Tuning a minibinder against a RiboL-PSP-HEPN protein

The target is a RiboL-PSP-HEPN domain-containing protein from Janthinobacterium. Its binding site combines a largely hydrophobic helical surface, edged with charged residues, with a neighbouring loop and a stretch of strands.

The target sequence is: MEELVEPDNICELDIRAGMFGWSPRERHALVSSVDIVETVPEAVQRLLMTAKNLVVFSCFHYPFNMVAAQTAFSAIELAVRLRSEADGLSGNLRGLHDSMQRAINQKWIADDATLSRPLRQQQVVSPEAGLTYVEVPAAEQFVEVLGKVFPKYRNEMAHGSSIMDNLGADMVLDANRIINQIFRQTPVSNALP

The starting binder, 63 residues long, is: GIKVIGSDFVKDKDGNWYILNLIIDEDPPEPIYYYILLNLDTGEITRQLLTKEEYEELKARLQ

Here is the predicted structure of the unmutated complex.
């Protein structure tokens, strides 16, 4: 049961952070490992930075893990809409799935060194038969897998799932890398003070 | 205590997607190893006990 945090307890670690081995220092280092490139529109940068802060603060309130992911998904949707407008592309995008598919189809995003773990052998599991390890052909690129699982995660978490996960930071970083690709430019601003 | 060693998105043979959590429970004198699956389409949660050998193999694959 989630409770409103008492003011005197705001800086106390959530017991669930101990279960995942999270610390504020470690979470901060993790979300700092991927930069937001300067060519990303400011509105998208603000959403990404909010998501990164939510990852850090999830050490104090675990549910921010899912809110961080949701915020990152909204950043992707905004990024795709803004890039679509800049390119003169028409058509309404109905949520995260459509946004991801447009980015993939337009080749704005693709597996590369920045998404360096794209072709994993996925474990095939069967709840009825237990865990079964089968080599899965590397037919899908990582961005295509993300295009399938991000919307499913968003929808499942919107229904109030009780399961915990250690994926919020990963999804924020993946979203950051995706968004950087959508606005591909060598940032002149990397040279600014 | 109970620790989540790793999490990942995994797919079964029928194309269903799950969140997998690999867990060790060190509260008992003999550790208990298991994973939890959340079906991302139905919300159904299942748990599967593991031998130490199965746990080590899955842990290696998640790293």
């Amino acid at each position: 049961m989630e409770e409103l945090v008492e003011p005197d307890n705001i800086c106390e670690l959530d017991i669930r952070a101990g279960m995942f081995g999270w610390s504020p220092r470690e979470r901060h280092a993790l979300v700092s490992s991927v930069d937001i490139v300067e060519t990303v529109p400011e509105a998208v940068q603000r959403l990404l930075m909010t998501a990164k802060n939510l990852v850090v603060f999830s050490c104090f309130h675990y549910p921010f893990n899912m809110v961080a992911a949701q915020t990152a998904f909204s950043a992707i949707e905004l990024a795709v809409r803004l890039r679509s407008e800049a390119d003169g592309l028409s058509g309404n995008l109905r949520g995260l799935h459509d946004s991801m598919q447009r980015a993939i189809n337009q080749k704005w995003i693709a597996d590369d060194a920045t998404l360096s773990r794209p072709l994993r052998q996925q474990q095939v599991v069967s709840p009825e038969a237990g865990l079964t390890y089968v080599e899965v052909p590397a037919a899908e690129q990582f961005v295509e897998v993300l295009g399938k699982v991000f919307p499913k995660y968003r929808n499942e978490m919107a229904h109030g799932s009780s399961i915990m996960d250690n994926l919020g930071a990963d999804m924020v970083l993946d979203a950051n890398r995706i968004i950087n690709q959508i606005f591909r430019q060598t940032p002149v601003s990397n040279a600014l003070p | 205590g109970i620790k989540v060693i790793g999490s990942d998105f995994v797919k079964d043979k029928d194309g269903n997607w799950y969140i997998l959590n690999l867990i060790i429970d060190e509260d008992p004198p003999e550790p208990i190893y298991y994973y939890i699956l959340l079906n991302l389409d139905t919300g159904e949660i299942t748990r599967q006990l593991l031998t130490k050998e199965e746990y080590e193999e899955l842990k290696a694959r998640l790293q």

All structures and outcomes here are computed, so even the plausible ones are predictions rather than measurements. Each trial mutates the working design, the best binder so far. Residues numbered above 63 always belong to the target.

How would you rate V4L, I19N, Y35S and R61I together: helpful, harmful or neutral? Binder Val4 pairs its backbone with target Met19, and binder Ile19 lies against Tyr153, Asp165 and Leu167. Binder Tyr35 and Arg61 touch Leu131 and Tyr133, respectively. The prediction is harmful. The variant cannot be placed reliably on the target, but polar asparagine and serine may be poor partners for those leucines.

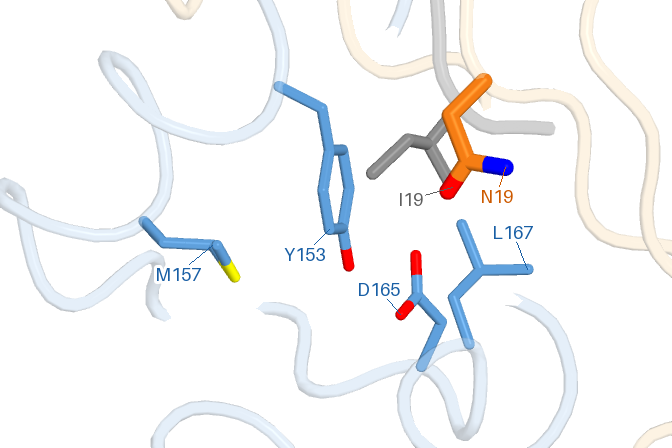
Binder mutation I19N near target Tyr153, Asp165 and Leu167, with the old side chain gray, the new one orange and target residues blue. Here and below, any dashes link polar atoms that lie close in one sampled model; some don't hold up in repeat predictions, and the text doesn't count them.

Do F9L, V10N, Y18M and L40N make a better binder? Binder Phe9, on the first strand, nestles among target Val149, Tyr153, Leu167 and Met171. Binder Val10 and Tyr18 touch Val125, and Leu40 meets Lys152 and Glu156. No, they make a far worse one in the prediction. No dependable complex emerges. Lost hydrophobic surface is a plausible cause, though no single mutation can be blamed.

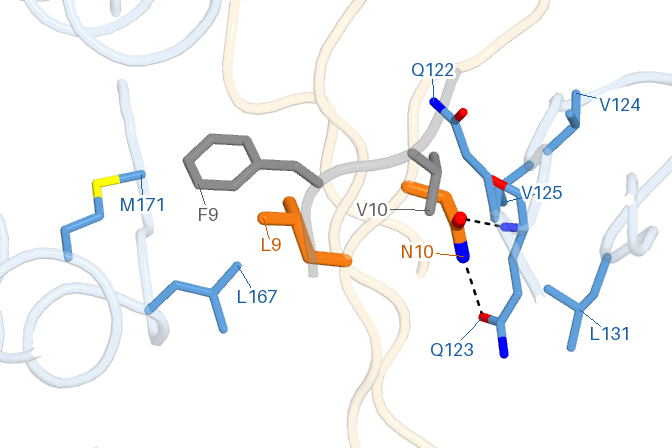
Binder mutations F9L and V10N, with target Val125, Leu167 and Met171.

Where does a variant with I19V, I24E, L38K and I45V land relative to the working design? Besides trimming binder Ile19, it replaces Leu38, which rests on target Glu156 and Ile163, and two binder isoleucines with little or no target contact. It is predicted to land on par. Binder Val19 loses Asp165, while Lys38 adds a hydrogen bond to Ser161 and Val45 meets Ile163. Small gains and losses may cancel, and the starting design stays.

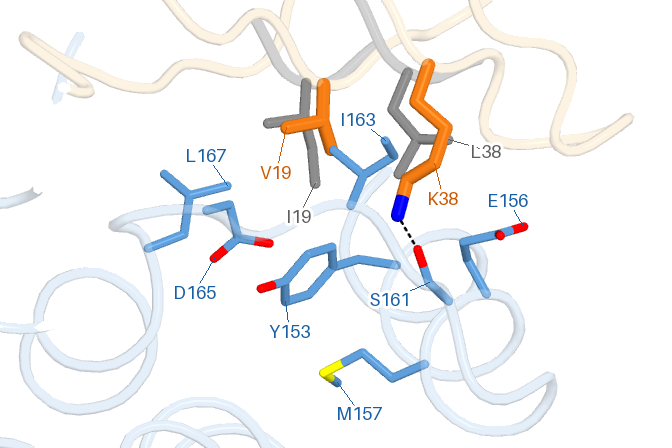
Binder mutations L38K and I19V, with target Tyr153, Glu156, Ser161 and Ile163.

Is a variant with D12P, W17M and G43H a stronger or weaker binder? Binder Asp12 touches target Val125, Trp17 covers Val145, Val149 and Lys152, and Gly43 only grazes Glu156. It is predicted to be weaker, and its placement is uncertain. Methionine may not replace tryptophan's broad ring, and proline, lacking a backbone NH, may disturb the first strand.

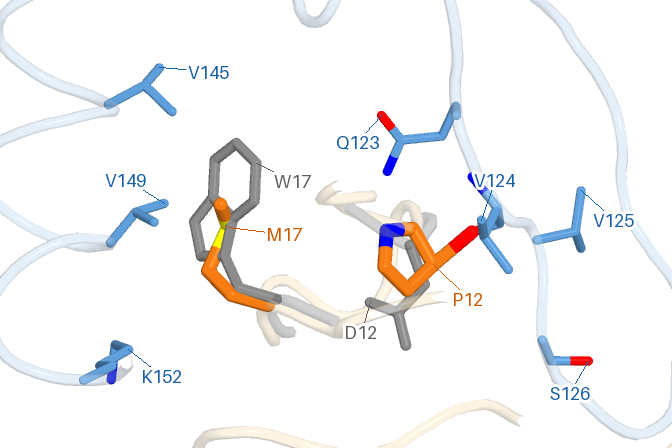
Binder mutations W17M and D12P, with target Val125, Val145, Val149 and Lys152.

Do F9I, Y35V, L58M and R61H help, hurt or change nothing? Binder Phe9 occupies its hydrophobic pocket, while Tyr35 and the helix residues Leu58 and Arg61 cover target Leu131 and Tyr133. The computed effect is neutral, so none is kept. Binder Ile9 reaches only Val149 and Leu167, and the other replacements keep their partners. Preserving mostly nonpolar contact may be enough in this combination.

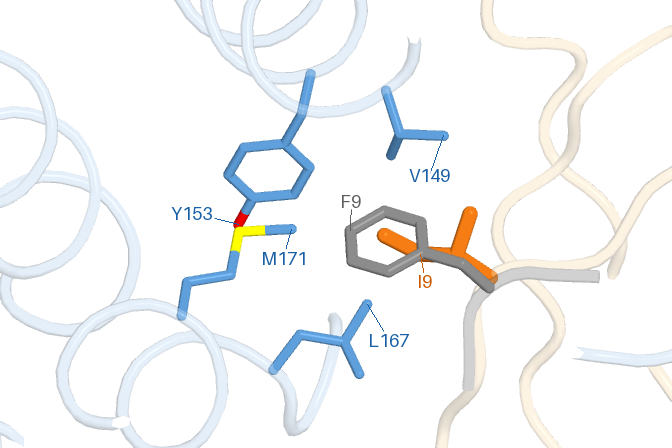
Binder mutation F9I, with target Val149, Tyr153, Leu167 and Met171.

Do N21A, Y35E and N39Q improve the binder? Its Asn21 hydrogen-bonds to the backbone of target Met164, its Tyr35 leans on Leu131, and its Asn39 brushes Glu156. No, predicted binding is far worse, with no trustworthy arrangement to inspect. Alanine cannot make a side-chain hydrogen bond, and glutamate would put charge beside a leucine; either could contribute.

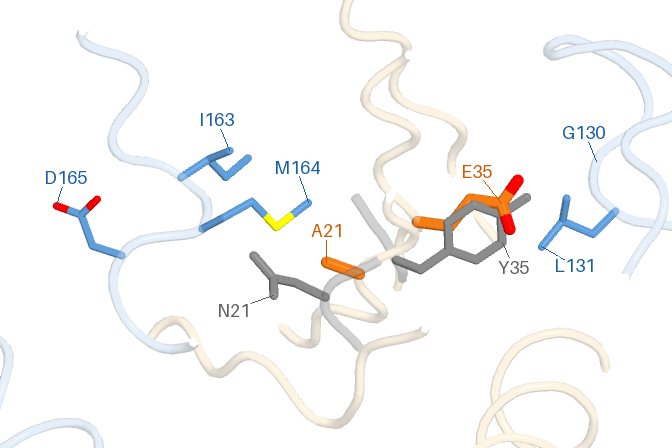
Binder mutations Y35E and N21A, with target Leu131 and Met164.

Where do K11D, L38Y and Q48Y place the binder relative to the working design? Binder Lys11 pairs its backbone with target Val125 and forms a salt bridge with Glu140. Binder Leu38 touches Glu156 and Ile163, while Gln48 has no steady partner. Above it, by prediction, and all three carry forward. Binder Asp11 trades the old contacts for a hydrogen bond to Gln122. Tyr38 keeps leucine's neighbours and hydrogen-bonds to Glu156 and Ser161, while Tyr48 meets Gly130 and bonds to the backbone of Pro127. A ring tipped with a hydroxyl probably suits these partly polar surfaces, but the credit belongs to the set.

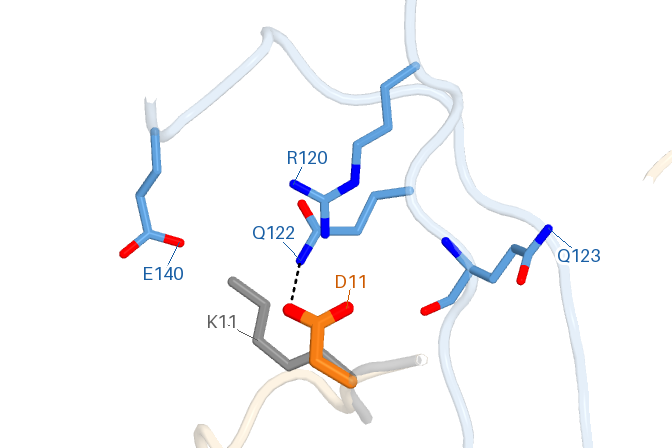
Binder mutation K11D, with target Arg120, Gln122, Gln123 and Glu140.

Is the V4Y variant stronger or weaker than this new working design? Binder Val4 lies against target Phe20 and shares a backbone hydrogen bond with target Met19. It is predicted to be stronger and becomes the working design. Tyr4 keeps that bond and spreads across target Met19, Phe20 and Met164. The wider hydrophobic coverage likely explains the gain, even though binder Tyr48 loses its bond to Pro127.

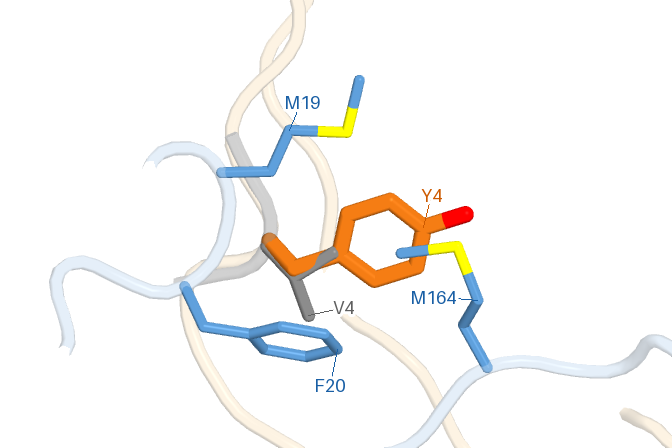
Binder mutation V4Y, with target Met19, Phe20 and Met164.

How would you rate Y4I, F9M and D11P? They remove the binder's rings from the target Phe20 patch and the Val149 pocket, along with Asp11, now modelled in a salt bridge with Arg120. They are predicted to hurt. Binder Ile4 keeps the same neighbours, but Met9 loses Met171 and Pro11 only skims the target strand. Looser packing or the missing salt bridge could be responsible.

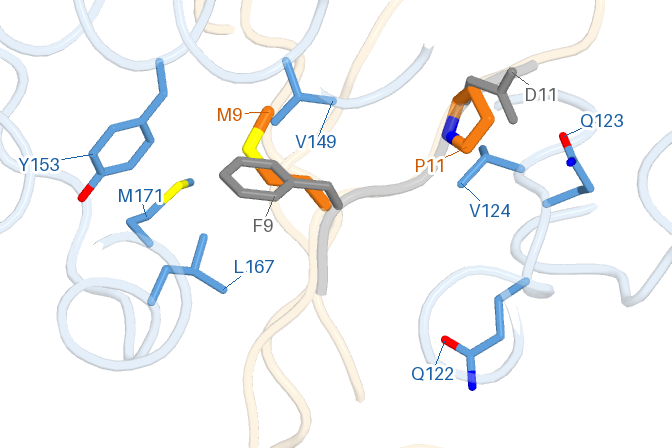
Binder mutations F9M and D11P, with target Gln122, Val149, Tyr153 and Met171.

Do S7K, I19V and Y38N make a better binder? Binder Ser7 hydrogen-bonds to the backbone of target Asn166, Ile19 touches Tyr153 and Leu167, and Tyr38 bonds to Glu156 and Ser161. No, the prediction is far worse. Those hydrogen bonds vanish: Lys7 lies against Leu167 and Asp170, and Asn38 scarcely reaches Ile163. Val19 keeps only Leu167. Binder Tyr4 and Asn21 also lose their bonds to the target backbone, suggesting that the whole binder shifts.

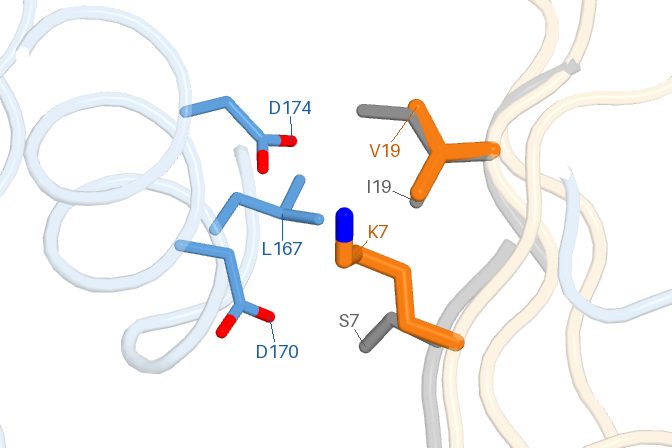
Binder mutations S7K and I19V, with the old binder laid onto the new pose beside target Leu167, Asp170 and Asp174.

Where does V10I land relative to the working design? Binder Val10, on the first strand, currently touches target Gln123. It lands on par in the prediction and is not kept. Ile10 touches Leu131 instead, and binder Tyr48 regains its bond to Pro127. The extra carbon seems to exchange one modest contact for another.

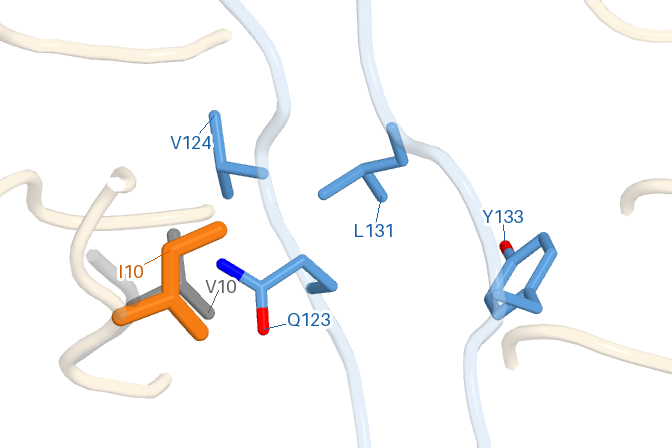
Binder mutation V10I, with target Gln123 and Leu131.

Is the L58F variant a stronger or weaker binder? Leu58, on the binder's helix, sits against target Leu131 and Tyr133. Neither: predicted binding is about the same, and leucine stays. Phe58 retains Leu131 but loses Tyr133, so a larger hydrophobic side chain appears to be tolerated without adding anything.

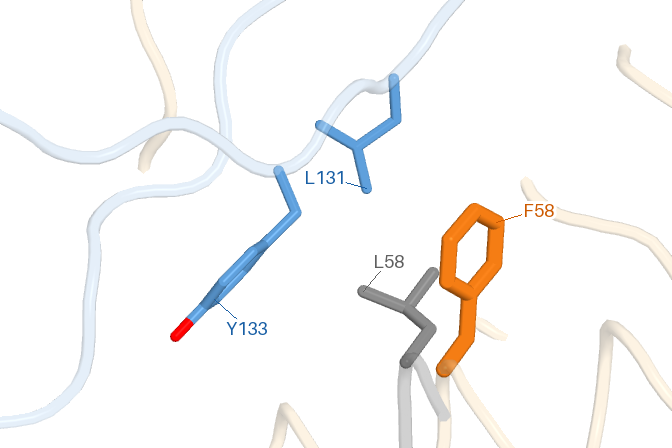
Binder mutation L58F, with target Leu131 and Tyr133.

Are Y4I, D8T and Y38K helpful, harmful or neutral? Binder Tyr4 covers the target Phe20 patch, Asp8 grazes Leu167, and Tyr38 bonds to Glu156 and Ser161. The computed effect is harmful. Yet Ile4 keeps its partners, Thr8 reaches Leu119, and Lys38 forms a salt bridge with Glu156 and a hydrogen bond to Ser161. Although binder Asp41 loses its packing against Lys152, the contacts do not readily explain the decline.

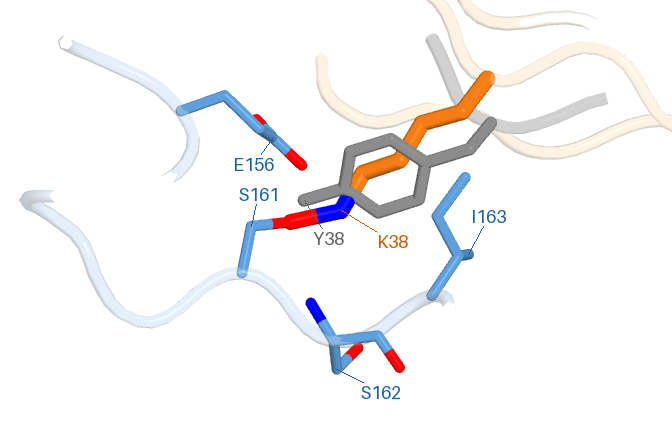
Binder mutation Y38K, with target Glu156, Ser161 and Ile163.

Do W17Y, Y38K, N39D and R61K improve the binder? Its Trp17 touches target Arg120, Val145, Val149 and Lys152, and Tyr38 holds Glu156 and Ser161. Its Asn39 has no steady partner, while Arg61 bonds to Gln121 and touches Tyr133. No, predicted binding is worse. Tyr17 exchanges Arg120 for Lys148, Lys38 gains a salt bridge to Glu156 but loses Ser161, Asp39 stays unengaged, and Lys61 loses Gln121. The new charge pair may not repay the lost hydrogen bonds and ring surface.

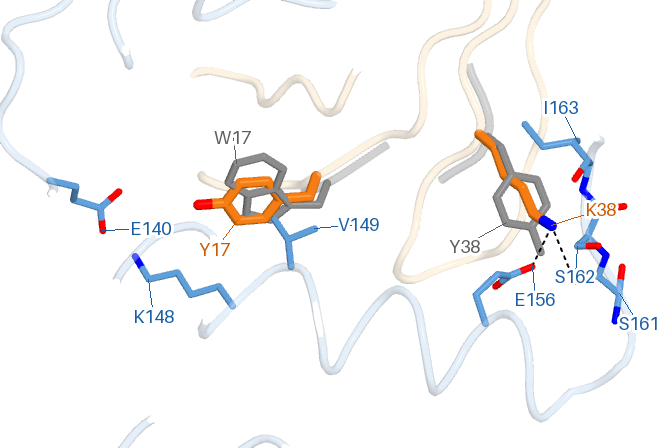
Binder mutations W17Y and Y38K, with target Lys148, Val149, Glu156 and Ser161.

Where do K3Y, D8H, T46Y and R61H land against the working design? Binder Lys3 and Asp8 only brush target Met19 and Leu167, respectively. Binder Thr46 has no steady contact, and Arg61 engages Gln121 and Tyr133. They land above it in the prediction, and all four carry forward. Tyr3 and His8 remain peripheral, and His61 keeps Tyr133. Tyr46 now rests on Pro127, to whose backbone binder Tyr48 bonds again. A closer fit around this proline is a plausible reason, though no mutation is tested alone.

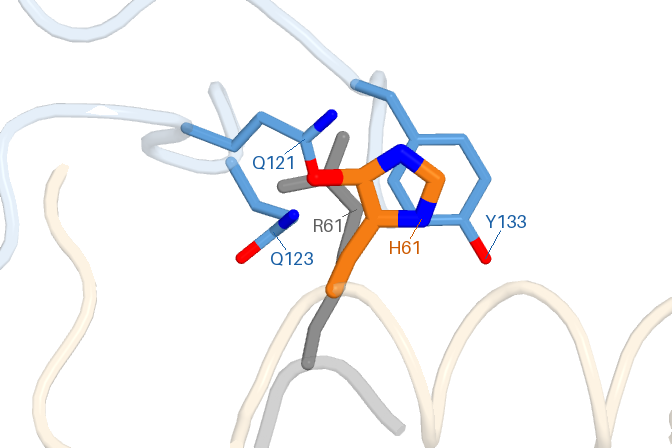
Binder mutation R61H, with target Gln121, Gln123 and Tyr133.

Is a variant with D11N, Y35M and E57M stronger or weaker? Binder Asp11 now hardly reaches the target, Tyr35 both touches Leu131 and hydrogen-bonds to its backbone, and Glu57 lies against Tyr133. It is predicted to be far weaker, and no reliable binding geometry emerges. Methionine lacks tyrosine's hydroxyl, which may matter, but the other mutations cannot be ruled out.

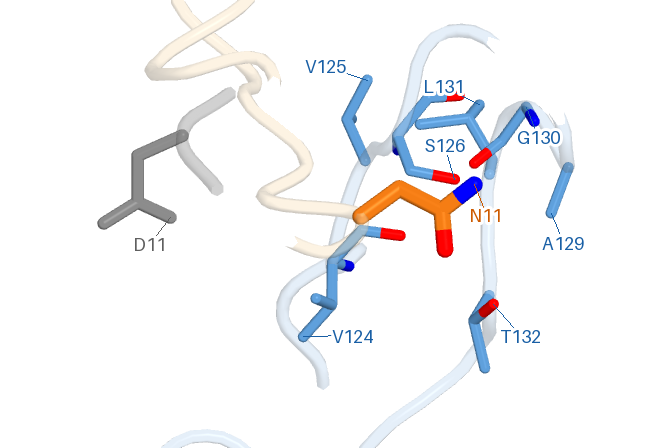
Binder mutation D11N, with the variant laid onto the earlier design's pose beside target Val124, Val125 and Leu131.

How would you rate F9M alone? Binder Phe9 still sits among target Val149, Tyr153, Leu167 and Met171. It is predicted to hurt, so phenylalanine stays. Met9 reaches only Val149 and Leu167, suggesting that a flexible chain fills the pocket less well than a ring. Isoleucine kept those same partners in a neutral trial, however, so its greater rigidity or its accompanying mutations may have compensated.

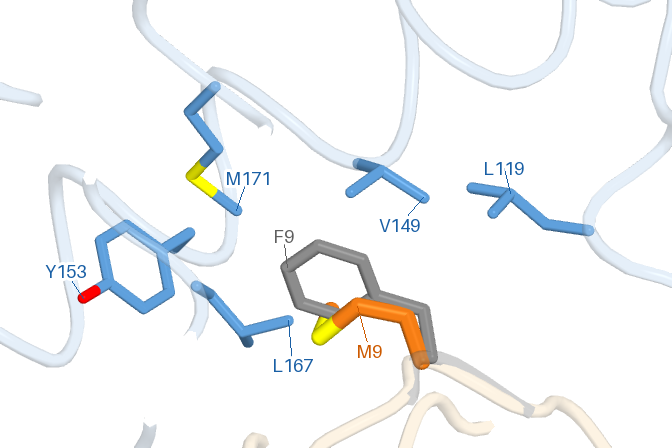
Binder mutation F9M, with target Val149, Tyr153, Leu167 and Met171.

The best design overall carries K3Y, V4Y, D8H, K11D, L38Y, T46Y, Q48Y and R61H. It is predicted to bind far better than the start, with a confidently modelled interface.

Its sequence is: GIYYIGSHFVDDKDGNWYILNLIIDEDPPEPIYYYILYNLDTGEIYRYLLTKEEYEELKAHLQ

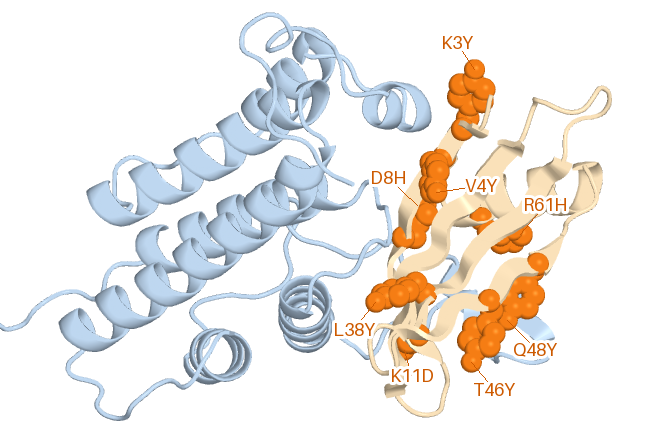
The whole final complex, with the target pale blue, the binder pale orange and side chains that differ from the start as orange spheres.

What does this target want from a binder? The predictions favor aromatic side chains on its hydrophobic patches. Single mutations give the clearest support to binder Tyr4, over target Met19, Phe20 and Met164, and to binder Phe9, in the pocket around Val149 and Tyr153. Binder Trp17 and Ile19 extend that nonpolar surface, and either leucine or phenylalanine serves at position 58 against Leu131.

Where the target offers polar groups, the predictions favor packing combined with hydrogen bonds, although this evidence comes from grouped mutations. The binder's tyrosines do this work at 38 beside Glu156 and Ser161, at 35 beside Leu131, and jointly at 46 and 48 around Pro127. Its small polar Ser7 and Asn21 hold the target loop's backbone, and its Asp41 pairs with Lys152.

The predictions argue against methionine at binder position 9 and, less directly, against proline in the first strand, short polar replacements for hydrophobic contacts, and removing side chains that bond to the target backbone. They also favor keeping tyrosine at 38, even when lysine offers a salt bridge in its place.